Q: What is the target, and where is the site on it?

The target sequence is: MALSASLAVIRSAEGNERRQRLAEHISRFRQGLAALPFHSPDSQSAIQPVIVGENGRALALAQALRERGMWVTAIRPPTVPPGTARLRLTLTAAHEARDIQTLLEVLHDAGK

The starting design, a 63-residue minibinder, is: SLTYEELYDLFLSIAALFPKTIKQAEKVEPLAEKYAKEVKYGNMTLDEAMDAFLAELDEILNQ

A: The target is part of 8-amino-7-oxononanoate synthase from Enterobacterales, an enzyme of biotin synthesis. Its site spans helix residues such as S6, I10, R18 and R66, strand residues I47, T73, R88 and T90, and loop residues including S45, W71 and T92. Every structure and binding outcome discussed here is computed rather than measured.

Q: True or false: the binder edits Y8→I and L17→V, made together, would cost some binding.

A: False; predicted binding stays about the same. Both positions lie in helix 1, but the binder cannot be placed reliably on the target before or after, so there are no contacts to compare. The starting design remains the baseline, the best design so far, on which each step builds.

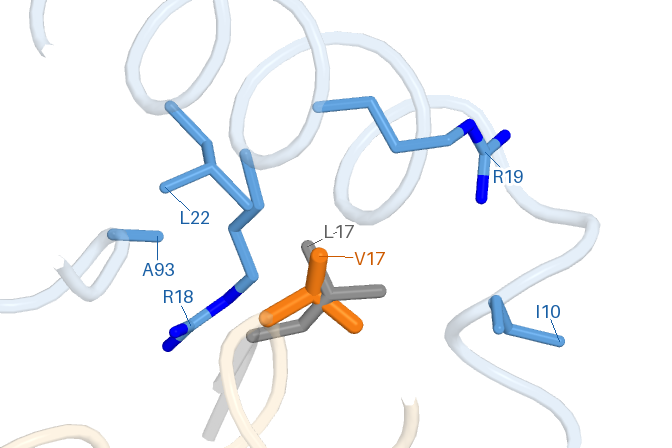
L17→V near target I10, R18 and R19, with the old side chain gray, the new one orange and target residues blue. Dashes in these pictures mark polar contacts in a single prediction; the text counts only contacts that most of the models share.

Q: How does E29→I, in helix 2, alter the interaction?

A: It leaves the predicted interaction essentially unaltered. Trading a charge for a branched hydrocarbon still yields no dependable pose, and the edit is dropped.

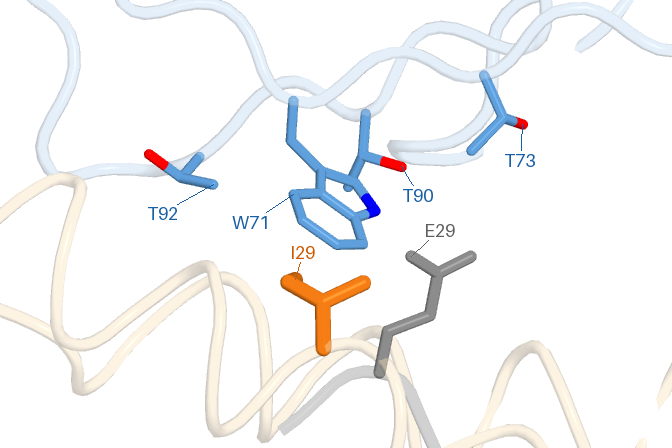
E29→I with target W71, T73, T90 and T92.

Q: Could E29→Y boost the binder's affinity?

A: Yes, it is predicted to boost binding. The binder now has a defined pose, with Y29 lying against target W71 and T90 and hydrogen-bonding to the backbone of target L91. A ring tipped with a hydroxyl can do both jobs, which may explain why it helps here where isoleucine does not. This becomes the baseline.

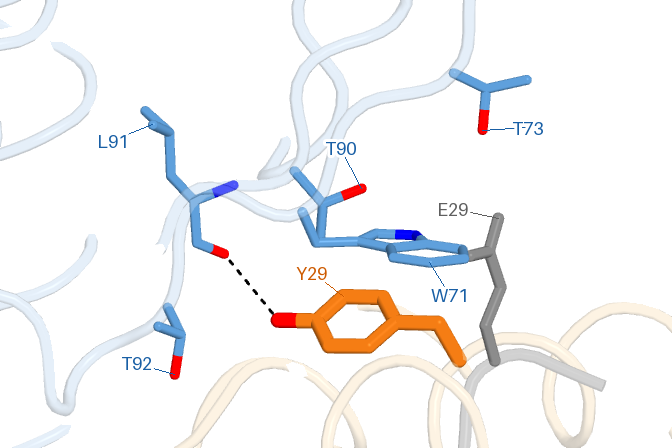
E29→Y with target W71, T90 and L91.

Q: Is V28→I an upgrade over the baseline?

A: Yes, it is a large predicted upgrade, and it is kept. Neither side chain at this helix 2 position touches the target consistently, so the contacts don't explain the gain. The extra carbon might improve the binder's own packing.

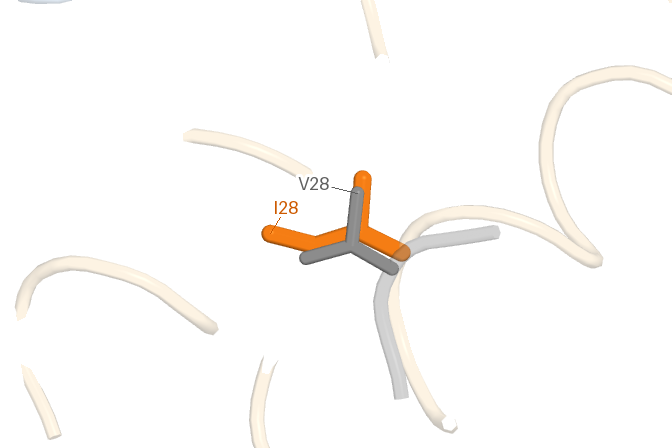
V28→I, with no target residue close enough to be drawn.

Q: Would you expect L12→I with Y29→E to loosen the binder's hold?

A: No, the modelled hold tightens, and both edits carry forward. In helix 1, L12 touches target A46 and I47, whereas I12 touches target I47 and W71. The restored E29 gives up tyrosine's contacts with target T90 and L91, but still rests on target W71 and hydrogen-bonds to it and to target T73.

Elsewhere, binder Y8 gains packing against target I47 and R88, and binder D9 bonds to target S45. Binder A16 and P19 lose backbone bonds to target T92, and A16 leaves target L22. The fit seems to readjust broadly, and neither edit can take the credit alone.

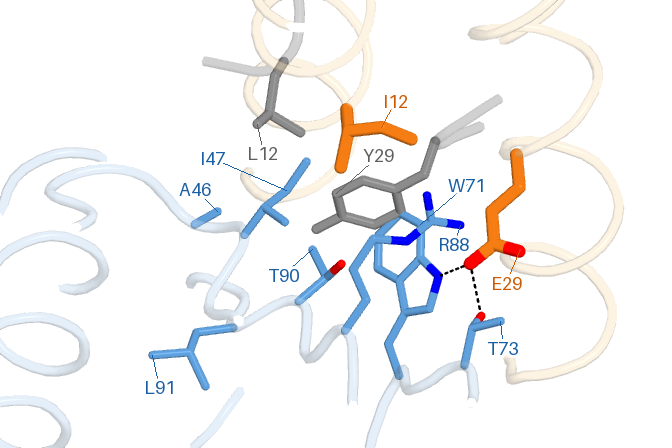
Y29→E and L12→I with target A46, I47, W71 and T73.

Q: True or false: E29→I with D51→M would cost some binding.

A: True, much of the predicted binding is lost, so the baseline stands. I29 lies against target W71 and T90 but cannot make glutamate's hydrogen bonds to target W71 and T73. Binder D9 also loses target S45 and I47, though some new packing appears elsewhere. Position 51, in helix 3, has no lasting target contact either way. The missing polar bonds are a plausible cause, but the methionine may contribute.

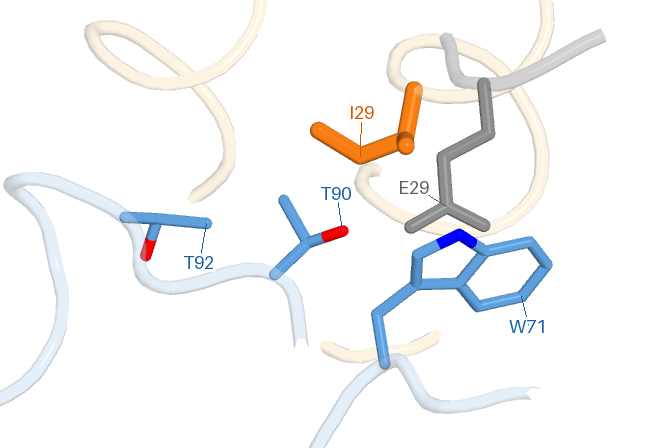
E29→I with target W71, T90 and T92, the old binder laid onto the new pose.

Q: What do F18→I and I22→E together do to the interaction?

A: The computed interaction is greatly diminished, and neither is kept. F18, in the loop after helix 1, covers target S6, V9 and I10, while the smaller isoleucine reaches only I10. In helix 2, I22 just grazes the target, and E22 forms a salt bridge with target R66. Binder D58 also loses its bonds to the backbone of target A5 and S6. The new charge pair apparently cannot offset the losses.

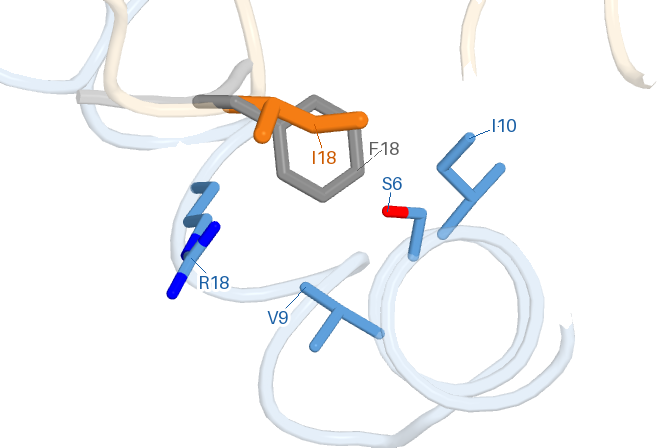
F18→I with target S6, V9 and I10.

Q: Could A16→H strengthen binding?

A: No, it is expected to reduce binding sharply, and it is discarded. A16, in helix 1, sits against target T92 and shares a backbone-to-backbone hydrogen bond with target A93. With histidine, no reliable pose remains. Where two main chains approach so closely, there is probably no room for a ring.

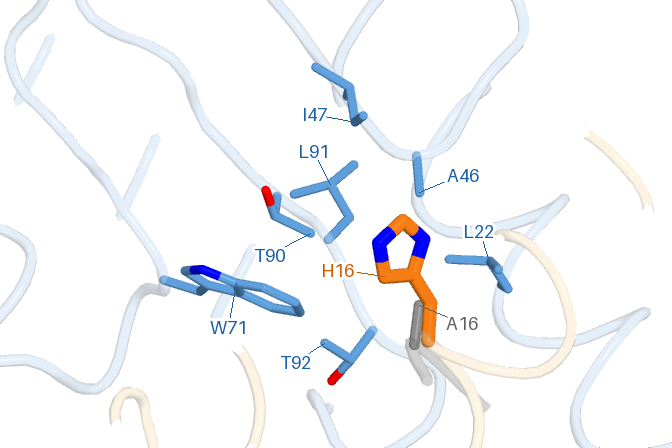
A16→H with target L22, T90, L91 and T92.

Q: Is A16→Y an upgrade over the baseline?

A: No, it is a steep predicted downgrade, so alanine stays. The close fit against target T92 and A93 again gives way to an uncertain pose, as would follow if the space is too tight for tyrosine.

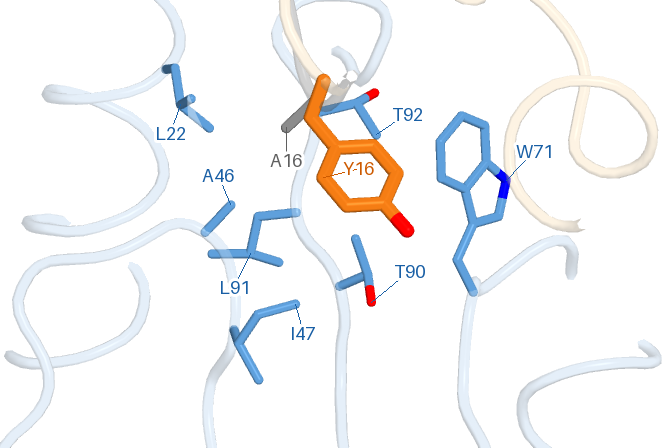
A16→Y with target L22, T90, L91 and T92.

Q: Would you expect I22→F to loosen the hold?

A: Yes, the modelled hold loosens greatly, and the edit is dropped. I22 only brushes target R66, G69, M70 and W71, while F22 presses against target M70, W71, H95 and D99. The pose shifts, pulling binder Y8 off target R88 and binder D9 off target S45 and I47. The ring seems to gain local contact at the expense of helix 1.

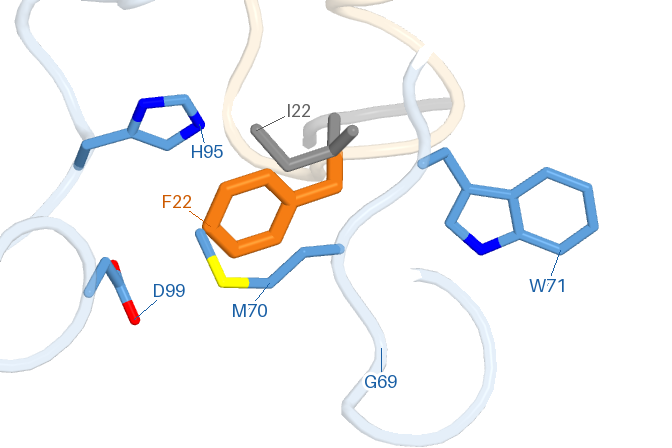
I22→F with target M70, W71, H95 and D99, the old binder laid onto the new pose.

Q: True or false: D51→E would cost some binding.

A: False; predicted binding is retained at about the same level. Neither acid engages the target steadily from this spot in helix 3, and the charge is conserved. The baseline keeps D51.

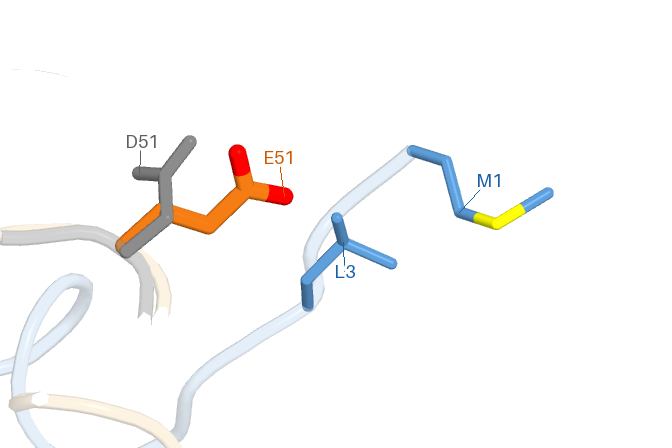
D51→E with target M1 and L3.

Q: How does D58→E alter the interaction?

A: The predicted interaction is diminished, so D58 stays. From helix 3, the aspartate hydrogen-bonds to target S4 and S6 and to the backbone of target A5 and S6. Glutamate keeps the packing on target S4 and A5, but of those bonds only the one to A5 survives. A carboxylate suits the exposed amides at the start of a helix, and the longer side chain probably overshoots them.

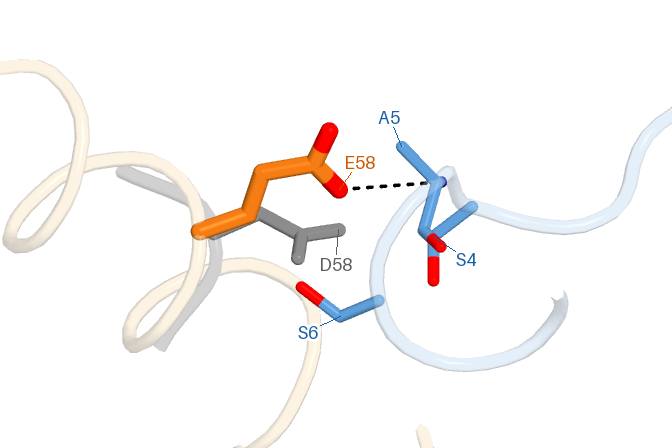
D58→E with target S4, A5 and S6.

Q: Could Y8→F with K20→V boost affinity?

A: Yes, the pair is predicted to boost binding, and both join the baseline. F8 keeps the packing against target I47 and R88, without tyrosine's hydrogen bond to that arginine. In the loop, V20 rests on target W71 as lysine does. Binder I22 gains contact with target G69, and binder I28 with target W71. A more hydrophobic rim around the tryptophan may help, but this step doesn't separate the two edits.

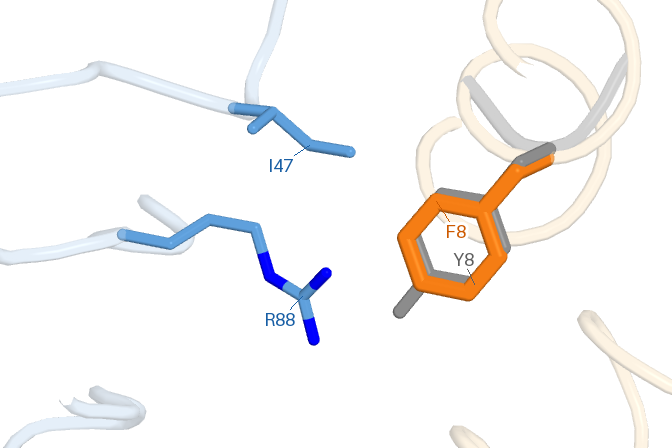
Y8→F with target I47 and R88.

Q: Is L17→A an upgrade over that baseline?

A: No, it is a large computed downgrade, and leucine stays. The backbone hydrogen bond to target R18 survives, but the packing against target R18 and R19 goes. Binder L54 also loses target L7, and binder D58 its bond to target S4. Arginines have long hydrocarbon stems, which alanine is presumably too short to cover.

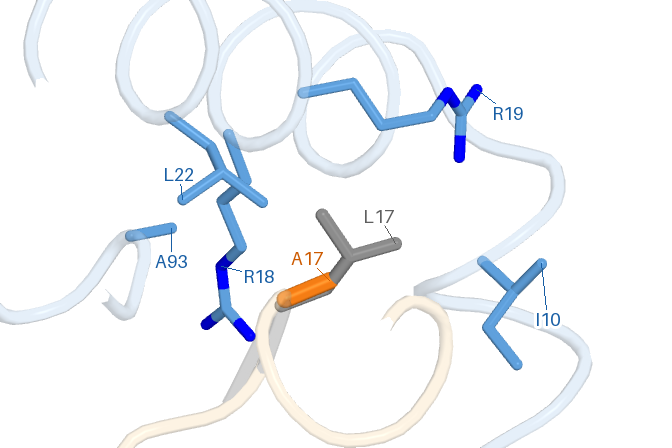
L17→A with target I10, R18 and R19.

Q: Would you expect D9→V with L17→W to loosen the hold?

A: Yes, the predicted hold is far looser, and both are dropped. V9 still touches target I47 but cannot hydrogen-bond to target S45. W17 keeps its backbone bond and its contact with target R19, but packs against target I10 in place of R18. Binder D58 loses its bonds to the target backbone. The lost polar group, the added bulk or both could be responsible.

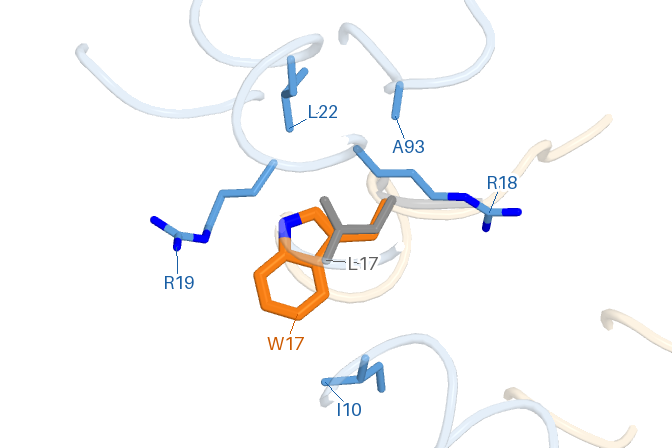
L17→W with target I10, R18 and R19.

Q: True or false: E26→L would cost some binding.

A: False; modelled binding is about level. E26, in helix 2, forms a salt bridge with target R66, while leucine finds no steady partner, and binder I22 slips off target G69. The bridge seems to add little, as is common for charge pairs exposed to water. The baseline keeps E26.

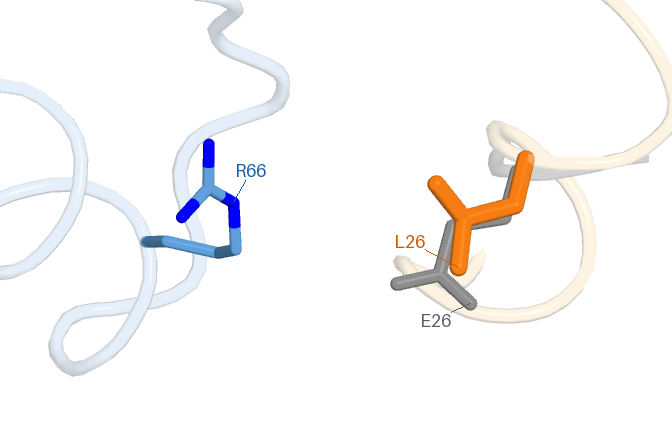
E26→L with target R66.

Q: How do F18→W and A25→F together alter the interaction?

A: The predicted interaction is much diminished, and neither is kept. W18 covers target S6, V9 and I10, just as phenylalanine does. In helix 2, A25 touches target W71, and F25 adds target T90. However, binder I12, V20 and I28 all lose target W71, although binder I22 gains it. Crowding around that tryptophan is a reasonable guess, though W18 cannot be cleared.

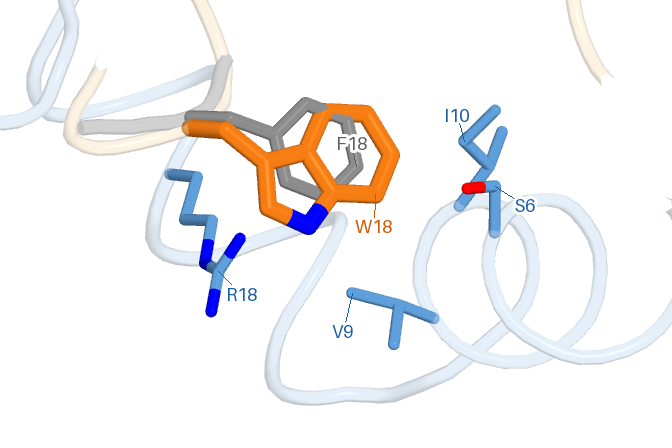
F18→W with target S6, V9 and I10.

Q: Could A15→Q improve binding?

A: No, it is expected to reduce binding greatly, so alanine stays. Either residue at this helix 1 position only skims target W71, so direct contacts explain little. Binder A16, V20 and I22 lose their packing on target T92, W71 and G69 respectively, suggesting that the longer side chain disturbs its neighbours' fit.

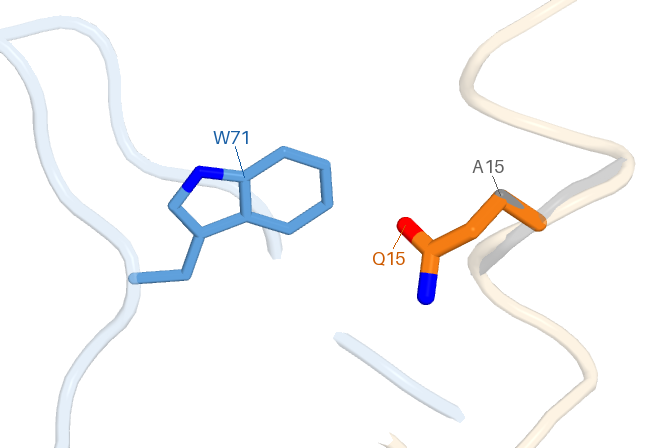
A15→Q with target W71.

Q: Is A16→N an upgrade over the baseline?

A: No, it is a severe predicted downgrade and is discarded. In place of alanine's contacts with target T92 and A93, there is no trustworthy pose. Asparagine is smaller than histidine or tyrosine, yet apparently still too large.

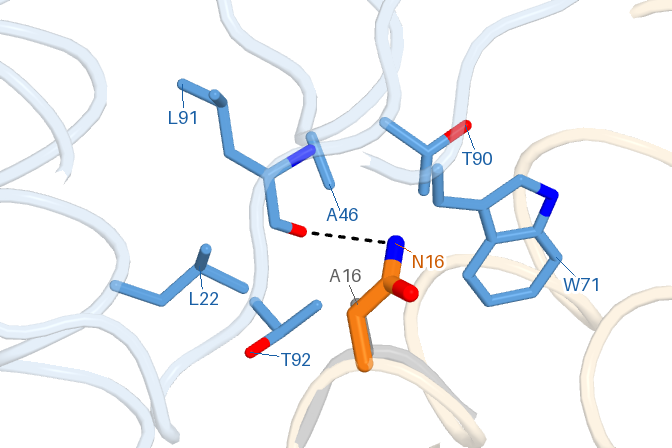
A16→N with target L22, T90, L91 and T92.

Q: Which design comes out best overall?

A: It is the one carrying Y8→F, L12→I, K20→V and V28→I, with position 29 back at glutamate. It is predicted to bind far better than the start, with a confidently modelled interface.

Its sequence is: SLTYEELFDLFISIAALFPVTIKQAEKIEPLAEKYAKEVKYGNMTLDEAMDAFLAELDEILNQ

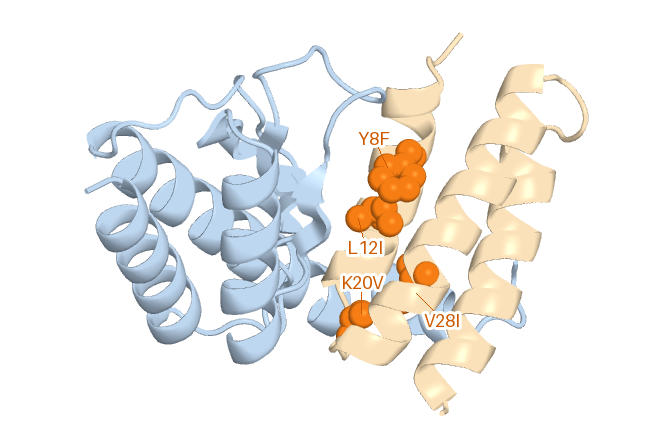
The whole final complex, with the target pale blue, the binder pale orange and side chains that differ from the start as orange spheres.

Q: What does this target want from a binder?

A: The predictions favor compact hydrophobic side chains around target W71, supplied by binder I12, V20, A25 and I28, with F8 against target I47 and R88. Isoleucine at 28 gives the largest predicted gain, for reasons the contacts leave open. On the target's helices, they favor binder L17 across target R18 and R19, and binder F18 over target S6, V9 and I10.

They also favor well-placed acids: the short binder D58 at target S4 to S6 and, on less direct evidence, binder E29 at target W71, T73 and R88 and binder D9 at target S45. Binder position 26 tolerates leucine, and 51 tolerates glutamate.

The edits to avoid, by these predictions, are enlarging binder A15 or A16, shrinking L17 to alanine, lengthening D58 and putting phenylalanine at 22. Replacing F18 or enlarging A25 also looks risky, though those edits appear only in pairs. A new local contact seems to be worth little when it unseats the rest of the interface.